# Mutations in an antibody Fv designed against *Proteiniclasticum* acylphosphatase

Target, acylphosphatase from *Proteiniclasticum*: MKRYLIIFQGRVQGVGFRFFTYETATRLKMTGKVRNMTNGHVECEIQGEPEAFQRFFALIMKGNGFLKIEDYTLKELPVVSEEQSFKIVG

Starting Fv, numbered sequentially along each chain: VH: QVQLVQSGAEVKKPGASVKVSCKAFGYTFTDYYIHWVRQAPGQGLEWVGWINTKSGETNYAQKFQGRVTMTRDTSISTAYMELSRLRSDDTAVYYCARRPATKLQPDIWGQGTMVTVSS VL: DIQMTQSPSSVSASVGDRVTIACRASESLVFTLNWYQQRPGKAPQLLIYAATFLYSGVPSRFSGSGSGTDFTLTINSLQPEDFATYYCQQASIYTTTFGGGTKLEIK

Predicted starting complex, target first:
Amino acid sequence: MKRYLIIFQGRVQGVGFRFFTYETATRLKMTGKVRNMTNGHVECEIQGEPEAFQRFFALIMKGNGFLKIEDYTLKELPVVSEEQSFKIVG
Amino acid sequence: QVQLVQSGAEVKKPGASVKVSCKAFGYTFTDYYIHWVRQAPGQGLEWVGWINTKSGETNYAQKFQGRVTMTRDTSISTAYMELSRLRSDDTAVYYCARRPATKLQPDIWGQGTMVTVSS
Amino acid sequence: DIQMTQSPSSVSASVGDRVTIACRASESLVFTLNWYQQRPGKAPQLLIYAATFLYSGVPSRFSGSGSGTDFTLTINSLQPEDFATYYCQQASIYTTTFGGGTKLEIK
């Protein structure tokens, strides 16, 4: 079980990205949250097992046909105990 | 100015150990992981493992589990890889490469260290 | 474990040619894919990261594409300095695997 902060840059706001992220995480039974940042980036906290996380990132980078990820950063975070769902929070 | 400088070539007997060093210049050492990758003569690249230079956490390829130890000394910006119980098929050039802690790609590589294991 | 298979293992080409090198993953769980160039006697150099992003200072004649299990490196208008061995690398947070390499030789 690991938790990561991913910040996505590019054409990532106003293109259905947060909902795409929410559906992808939920399908993979991962938990966390996603929000738009004021600088135009998208911030995602994602928690789960390593294999689920690998699949999550691959699907996100493939995209939904409307978004264009131009760069990303990744940082490990402490695991959040008893988190039960993935949420869109802003 | 960004570079990784590795220790010199080594010749070892089977059963011995080798410790290769990798000193970083021109950047903040603890902002980057150090990966170790080897290349046997005439062969492709083979990942050995990584070390998180800030925390000291390591992860090794399954093939090397139990024989490799990766360490670092942040006061001198240096990473180390020690491989024990050497055998002839450990003969290779051993590279270190830095990877930004926030990315998944090694970007700058050291010059390589030739390790020769022969009887 | 994800295995990376490169094809072809070698290719002969002329300056000015367009060359395509393939990299195939054993599973669709490739987290990210990188491409490296290695000239004889030298350390590898990063060309492409996250399948399609050009590393700083890399000429635009290099491009990467693909997703899932199938990835390609393309060199448009081959130059004399491009004769080298090319490696793909899948990278995850925990582990990484290299392809077997493709040697590009001058014809």
């Amino acid at each position: 079980m690991k938790r990561y902060l991913i910040i996505f840059q590019g054409r990532v706001q106003g293109v259905g990205f947060r909902f795409f992220t929410y559906e992808t995480a939920t399908r993979l039974k991962m938990t966390g949250k996603v929000r738009n940042m004021t600088n135009g980036h998208v911030e995602c906290e994602i928690q789960g097992e390593p294999e689920a996380f690998q699949r999550f990132f691959a699907l996100i980078m493939k995209g939904n046909g409307f978004l264009k990820i131009e760069d990303y950063t990744l940082k490990e975070l402490p695991v959040v105990s008893e988190e039960q769902s993935f949420k869109i929070v802003g | 100015q960004v570079q990784l400088v590795q220790s010199g070539a080594e010749v070892k007997k089977p059963g011995a150990s080798v410790k290769v060093s990798c000193k970083a210049f021109g950047y903040t050492f603890t902002d980057y992981y150090i990966h170790w990758v080897r290349q046997a003569p005439g062969q492709g690249l083979e990942w050995v493992g990584w070390i998180n230079t800030k925390s000291g956490e390591t992860n090794y390829a399954q093939k090397f589990q139990g024989r490799v130890t990766m360490t670092r000394d942040t006061s001198i910006s240096t990473a180390y890889m020690e491989l024990s119980r050497l055998r002839s098929d450990d003969t290779a050039v051993y590279y270190c490469a830095r990877r930004p802690a926030t990315k998944l790609q090694p970007d700058i590589w050291g010059q390589g260290t030739m390790v020769t294991v022969s009887s | 474990d994800i295995q990376m298979t490169q094809s072809p293992s070698s290719v002969s080409a002329s300056v000015g040619d367009r060359v395509t090198i393939a990299c195939r993953a054993s599973e669709s769980l490739v987290f990210t894919l990188n491409w490296y160039q290695q000239r004889p006697g030298k350390a590898p150099q990063l060309l492409i990261y996250a399948a399609t992003f050009l590393y700083s200072g890399v000429p635009s004649r290099f491009s990467g594409s693909g997703s899932g299990t199938d990835f390609t490196l393309t060199i448009n208008s081959l130059q004399p300095e491009d004769f080298a061995t090319y490696y793909c690398q899948q990278a995850s947070i925990y582990t990484t695997t290299f392809g077997g390499g493709t040697k590009l030789e001058i014809k």

All structures and effects on binding were computed predictions, not measurements.

## 1. Light F31Y/S92A

After light F31Y/S92A, predicted affinity was about level with the starting design, which remained the current lead. In CDR-L1, Phe31 had rested against the target's helical residues Phe53, Gln54 and Phe57, whereas tyrosine only grazed Ala58. New packing of light Ala92 on target Gln54 and heavy Leu104 on target Leu74 may have compensated.

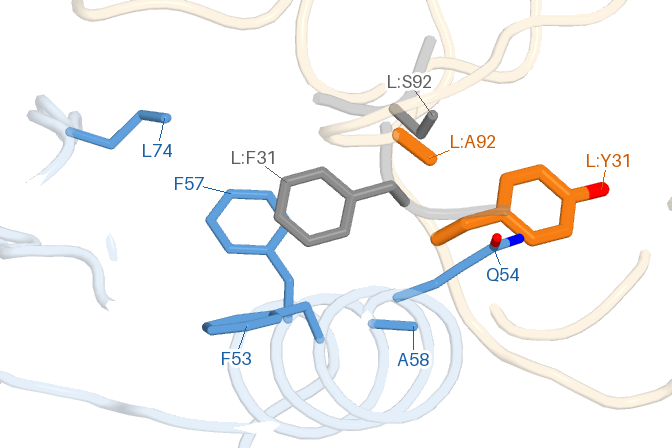
Light F31Y/S92A near target Phe53, Gln54, Phe57 and Ala58, with old side chains gray, new ones orange and target residues blue. Here and below, any dashes link polar atoms that lie close in one sampled model; the text follows the consensus of the predictions, so the two can differ.

## 2. Light F31R/F53Y

As a result of light F31R/F53Y, predicted affinity fell sharply. The original phenylalanines had contacted the target helix and, from CDR-L2, the strand residues Glu70 and Asp71. The candidate could not be placed reliably on the target, and neither mutation could be singled out.

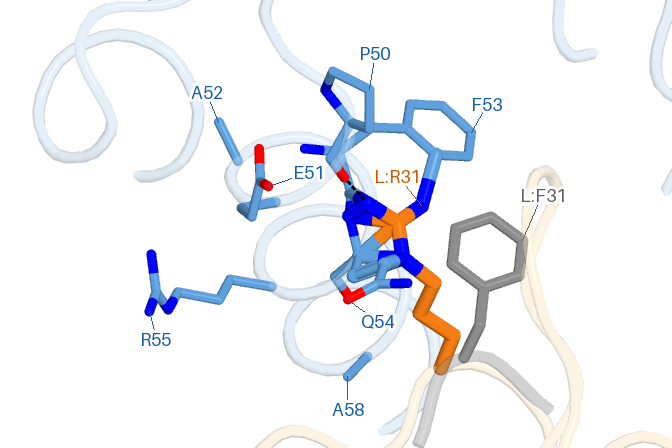
Light F31R with target Phe53, Gln54, Arg55 and Ala58.

## 3. Light F31L

For light F31L, the computed verdict was neutral, and the mutation was not kept. Leucine preserved the contacts with target Phe53, Gln54 and Phe57, suggesting that they did not require an aromatic ring. Elsewhere, heavy Leu104 and light Phe53 gained packing, while light Tyr94 lost its contacts with target Tyr4 and Pro50.

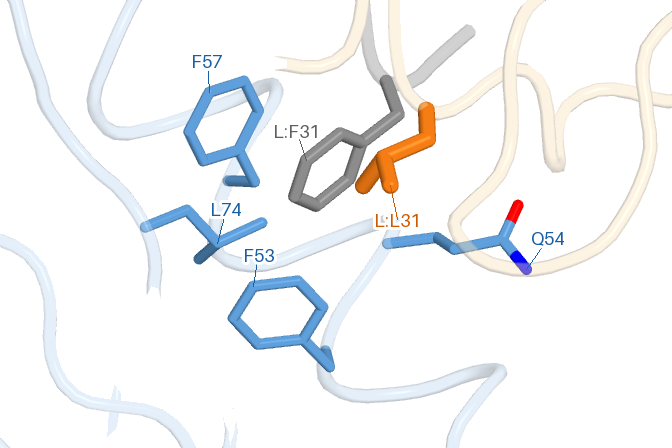
Light F31L beside target Phe53, Gln54 and Phe57.

## 4. Heavy T102S and light F31N

After heavy T102S and light F31N, the candidate showed a large gain in predicted affinity and became the current lead. Light Asn31 lay against target Gln54 and Phe57 and hydrogen-bonded to the Gln54 backbone, which a phenylalanine side chain cannot do. The light Leu29 backbone also bonded to Gln54.

In CDR-H3, Ser102 gave up threonine's packing on target Thr73 and Leu74 but kept the main-chain hydrogen bond with Leu74, against which heavy Leu104 now settled. The new contacts plausibly outweighed the losses, including the bond from light Tyr94 to target Tyr4, but neither mutation was tested alone.

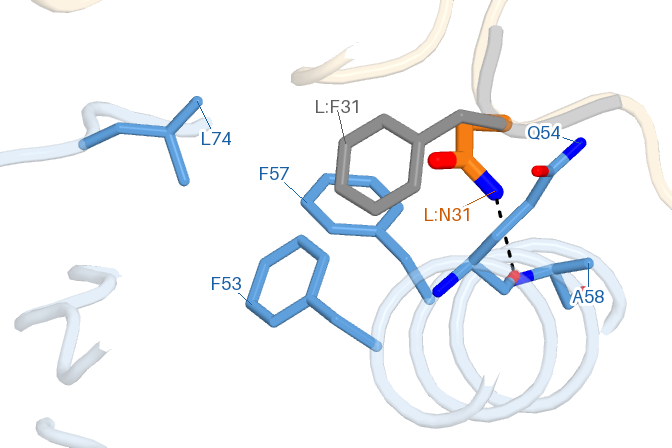
Light F31N beside target Phe53, Gln54 and Phe57.

## 5. Light N31F/F53Y/Y94D

With light N31F/F53Y/Y94D, modelled affinity dropped steeply, and no dependable pose emerged. The mutations removed the Asn31 amide, changed the ring beside target Glu70, and put a charge where Tyr94 of CDR-L3 had met target Pro50. Any of these could have contributed.

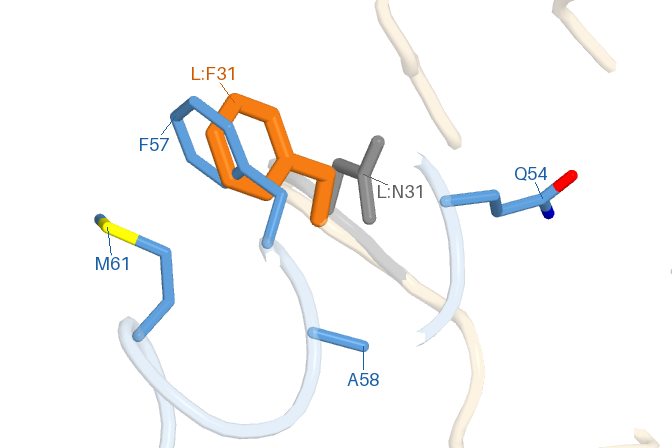
Light N31F, overlaid on the earlier pose, with target Gln54, Phe57, Ala58 and Met61.

## 6. Light F53M

The predicted verdict on light F53M was a gain, and this candidate became the current lead. Methionine contacted target Glu70, as phenylalanine had. Nearby, light Thr32 gained packing on target Tyr72, and light Tyr49 gained a hydrogen bond to target Asp71. A flexible, slimmer side chain may have let these neighbors approach the strand.

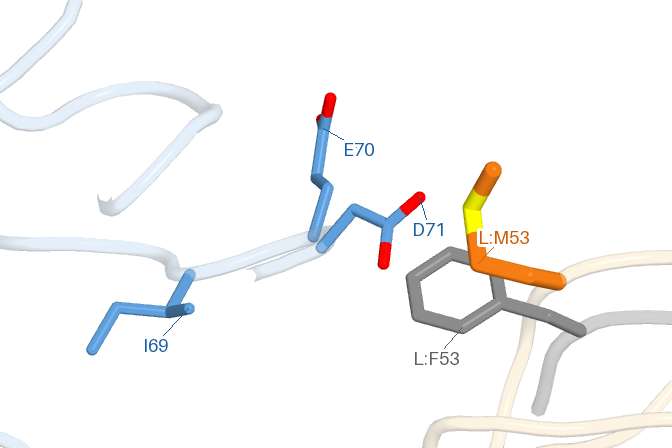
Light F53M with target Ile69, Glu70 and Asp71.

## 7. Heavy A101F and light I93Y

After heavy A101F and light I93Y, expected affinity was far below that of the current lead. Heavy residue 101 only skimmed target Leu74 in either form. Light Ile93 had fitted against target Tyr4, Phe53 and Leu74, and tyrosine lost the Phe53 contact. This hydrophobic patch may prefer a compact aliphatic group, although a cost from heavy Phe101 could not be excluded.

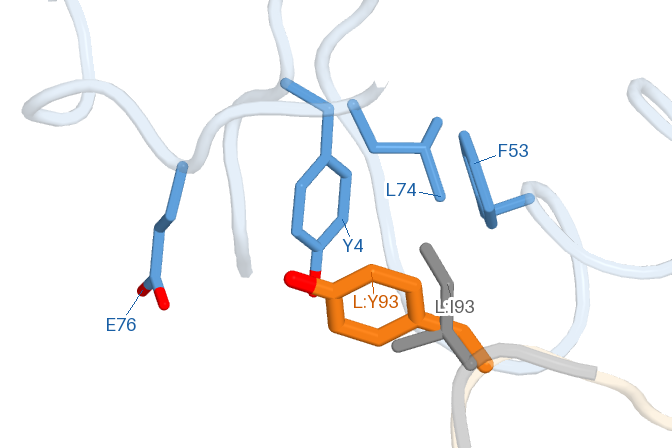
Light I93Y among target Tyr4, Phe53 and Leu74.

## 8. Heavy A101S

With heavy A101S, predicted affinity held, and the current lead was retained. Serine, like alanine, made only marginal contact with target Leu74, so its hydroxyl apparently added little.

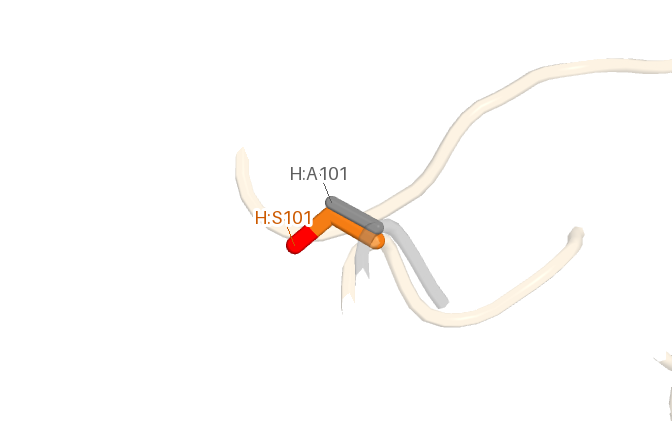
Heavy A101S, with no target residue near enough to be drawn.

## 9. Heavy L104F

For heavy L104F, the computed verdict was a large loss. Both side chains contacted target Phe57, Tyr72 and Leu74, but the backbone hydrogen bond to Tyr72 disappeared. So did the contacts of light Thr32 with target Tyr72 and light Tyr49 with target Asp71. The bulkier ring probably disturbed the fit along the strand.

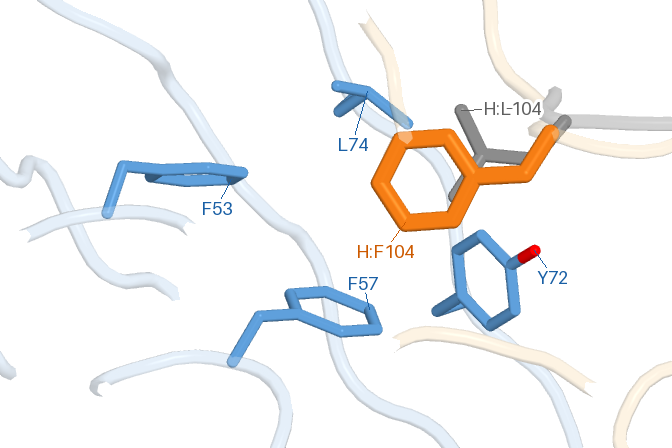
Heavy L104F among target Phe53, Phe57, Tyr72 and Leu74.

## 10. Heavy Q105E/P106F and light Y94W

After heavy Q105E/P106F and light Y94W, the candidate gained predicted affinity and became the current lead. Light Tyr94 had packed only against target Pro50, whereas the larger indole also covered Tyr4 and Phe53. Heavy Leu104 lost its packing on target Phe57, and light Ser92 on target Gln54.

Heavy residue 105 still only brushed target Tyr72, and residue 106 had no consistent contact. Tryptophan was therefore the likeliest contributor, though this candidate did not isolate it.

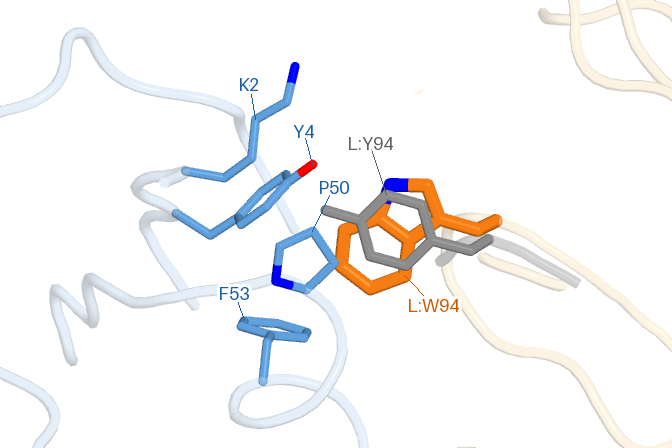
Light Y94W with target Tyr4, Pro50 and Phe53.

## 11. Heavy L104F and light N31L

As a result of heavy L104F and light N31L, predicted affinity decreased greatly. No reliable pose was available to explain the loss. Heavy Phe104 had already been unfavorable alone, and light Leu31 could not reproduce asparagine's side-chain bond to the target Gln54 backbone.

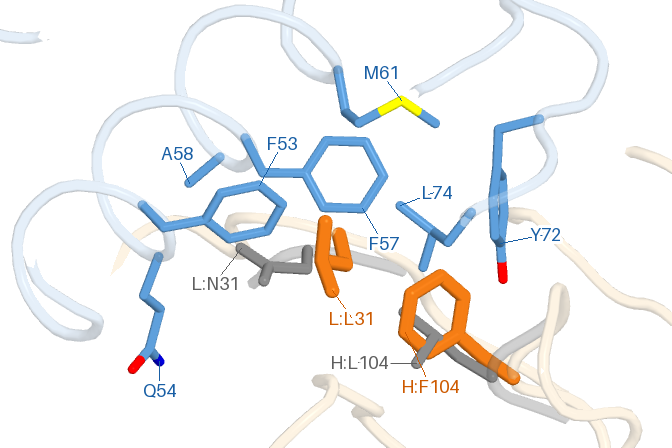
Light N31L and heavy L104F, overlaid on the earlier pose, with target Gln54, Phe57, Tyr72 and Leu74.

## 12. Heavy S102N and light N31F/W94D

The modelled verdict on heavy S102N and light N31F/W94D was a large loss. The pose shifted, and light Phe31 met target Tyr4, Phe53, Phe57 and Leu74, while the hydrogen bonds from CDR-L1 to Gln54 vanished. Light Asp94 exchanged tryptophan's packing for a presumably repulsive position near target Glu76. Heavy Asn102 kept the main-chain bond with target Leu74, so the light-chain mutations seemed the likelier causes.

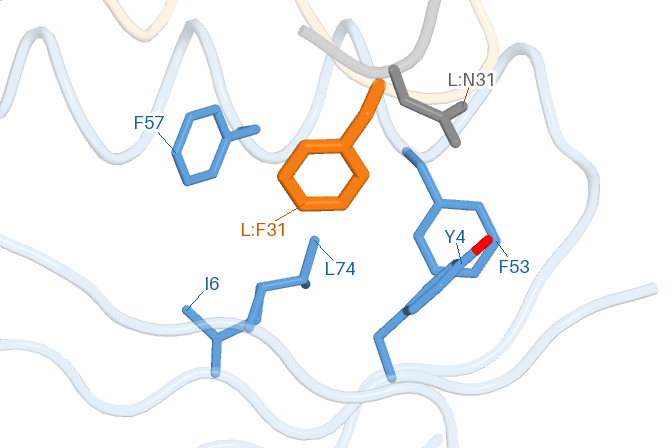
Light N31F, with the old binder overlaid on the new pose, near target Tyr4, Phe53, Phe57 and Leu74.

## 13. Light M53Y

After light M53Y, predicted affinity lay far below that of the current lead. Tyrosine kept the contact with target Glu70, bonded to its backbone and reached Asp71, but light Ala50 lost its packing on target Tyr72. These contacts did not readily explain so large a loss, although a rigid ring may have hindered its neighbors.

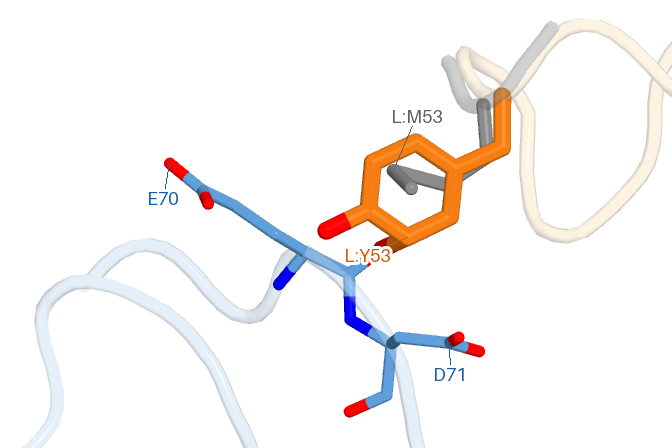
Light M53Y beside target Glu70 and Asp71.

## 14. Heavy K103L

As a result of heavy K103L, expected affinity fell steeply, and the pose became uncertain. Lys103 had formed a salt bridge with target Asp71 and a hydrogen bond to the Tyr72 backbone. Leucine's side chain could supply neither, suggesting that lysine anchored CDR-H3 to this acidic stretch of strand.

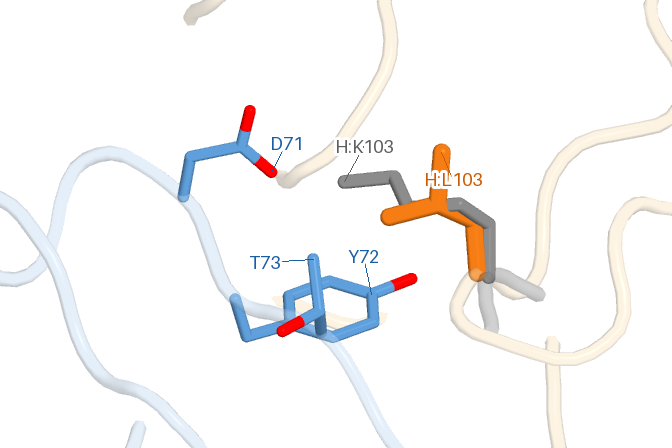
Heavy K103L, overlaid on the earlier pose, with target Asp71, Tyr72 and Thr73.

## 15. Light M53F/W94Y

For light M53F/W94Y, which restored two starting residues, the predicted verdict was a large loss. Light Tyr94 retained target Pro50 but no longer reached Tyr4 or Phe53. Light Phe53 still met target Glu70, but light Ala50 parted from target Tyr72, as it had with light Tyr53. The result supported methionine and tryptophan jointly, without separating their effects.

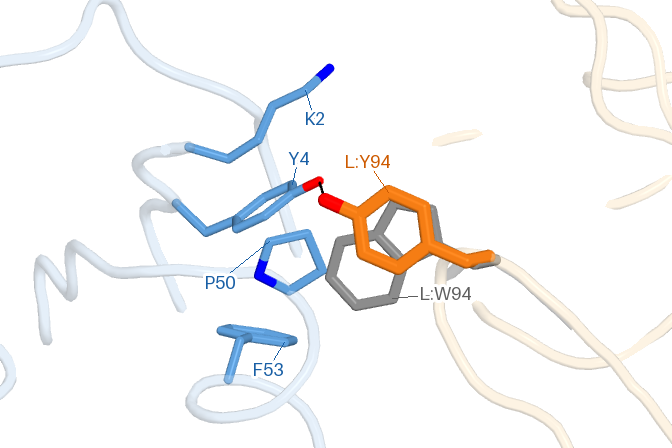
Light W94Y with target Tyr4, Pro50 and Phe53.

## 16. Light Y49K

After light Y49K, the candidate showed a large loss in predicted affinity relative to the current lead. The framework tyrosine had hydrogen-bonded to target Asp71, which lysine scarcely reached despite its complementary charge. Light Thr32 and Ala50 also lost their packing on target Tyr72, and light Leu29 its bond to target Gln54. Tyrosine may thus have helped position the surrounding loops.

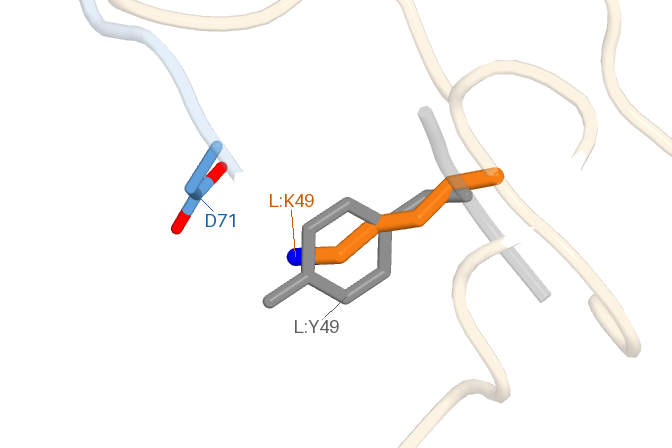
Light Y49K beside target Asp71.

## Final design and target preferences

Candidate 10 was the best overall, with predicted affinity far above the start and a confidently modelled interface. It carried heavy T102S/Q105E/P106F and light F31N/F53M/Y94W.

Final Fv: VH: QVQLVQSGAEVKKPGASVKVSCKAFGYTFTDYYIHWVRQAPGQGLEWVGWINTKSGETNYAQKFQGRVTMTRDTSISTAYMELSRLRSDDTAVYYCARRPASKLEFDIWGQGTMVTVSS VL: DIQMTQSPSSVSASVGDRVTIACRASESLVNTLNWYQQRPGKAPQLLIYAATMLYSGVPSRFSGSGSGTDFTLTINSLQPEDFATYYCQQASIWTTTFGGGTKLEIK

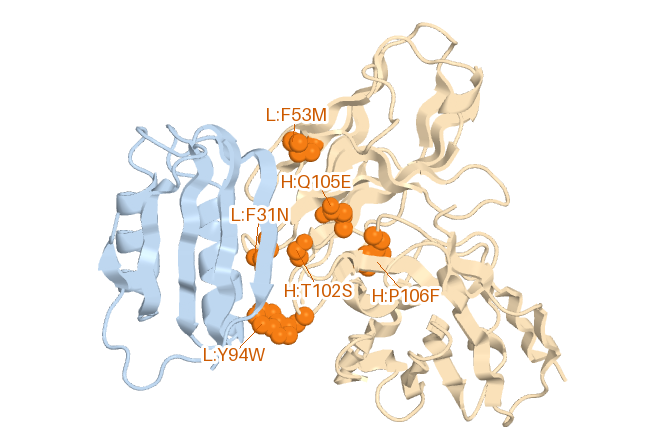
The final complex, with the target pale blue, the binder pale orange and side chains that differ from the start as orange spheres.

Along the target strand from Glu70 to Leu74, the predictions favored backbone hydrogen bonds from heavy Ser102 and Leu104, with target Asp71 engaged by both the positive heavy Lys103 and the hydrogen-bonding light Tyr49. Flexible methionine was preferred at light 53. At the target helix, they favored light Asn31, introduced alongside heavy Ser102, bonding to the target Gln54 backbone. The hydrophobic patch of target Tyr4, Pro50, Phe53 and Leu74 was best served by aliphatic light Ile93 and the broad ring of light Trp94.

The predictions disfavored aromatic rings at heavy 104 and light 53, leucine in place of heavy Lys103, and lysine at light 49. Light Arg31, Tyr93 and Asp94 also appeared in much poorer candidates, but only together with other mutations.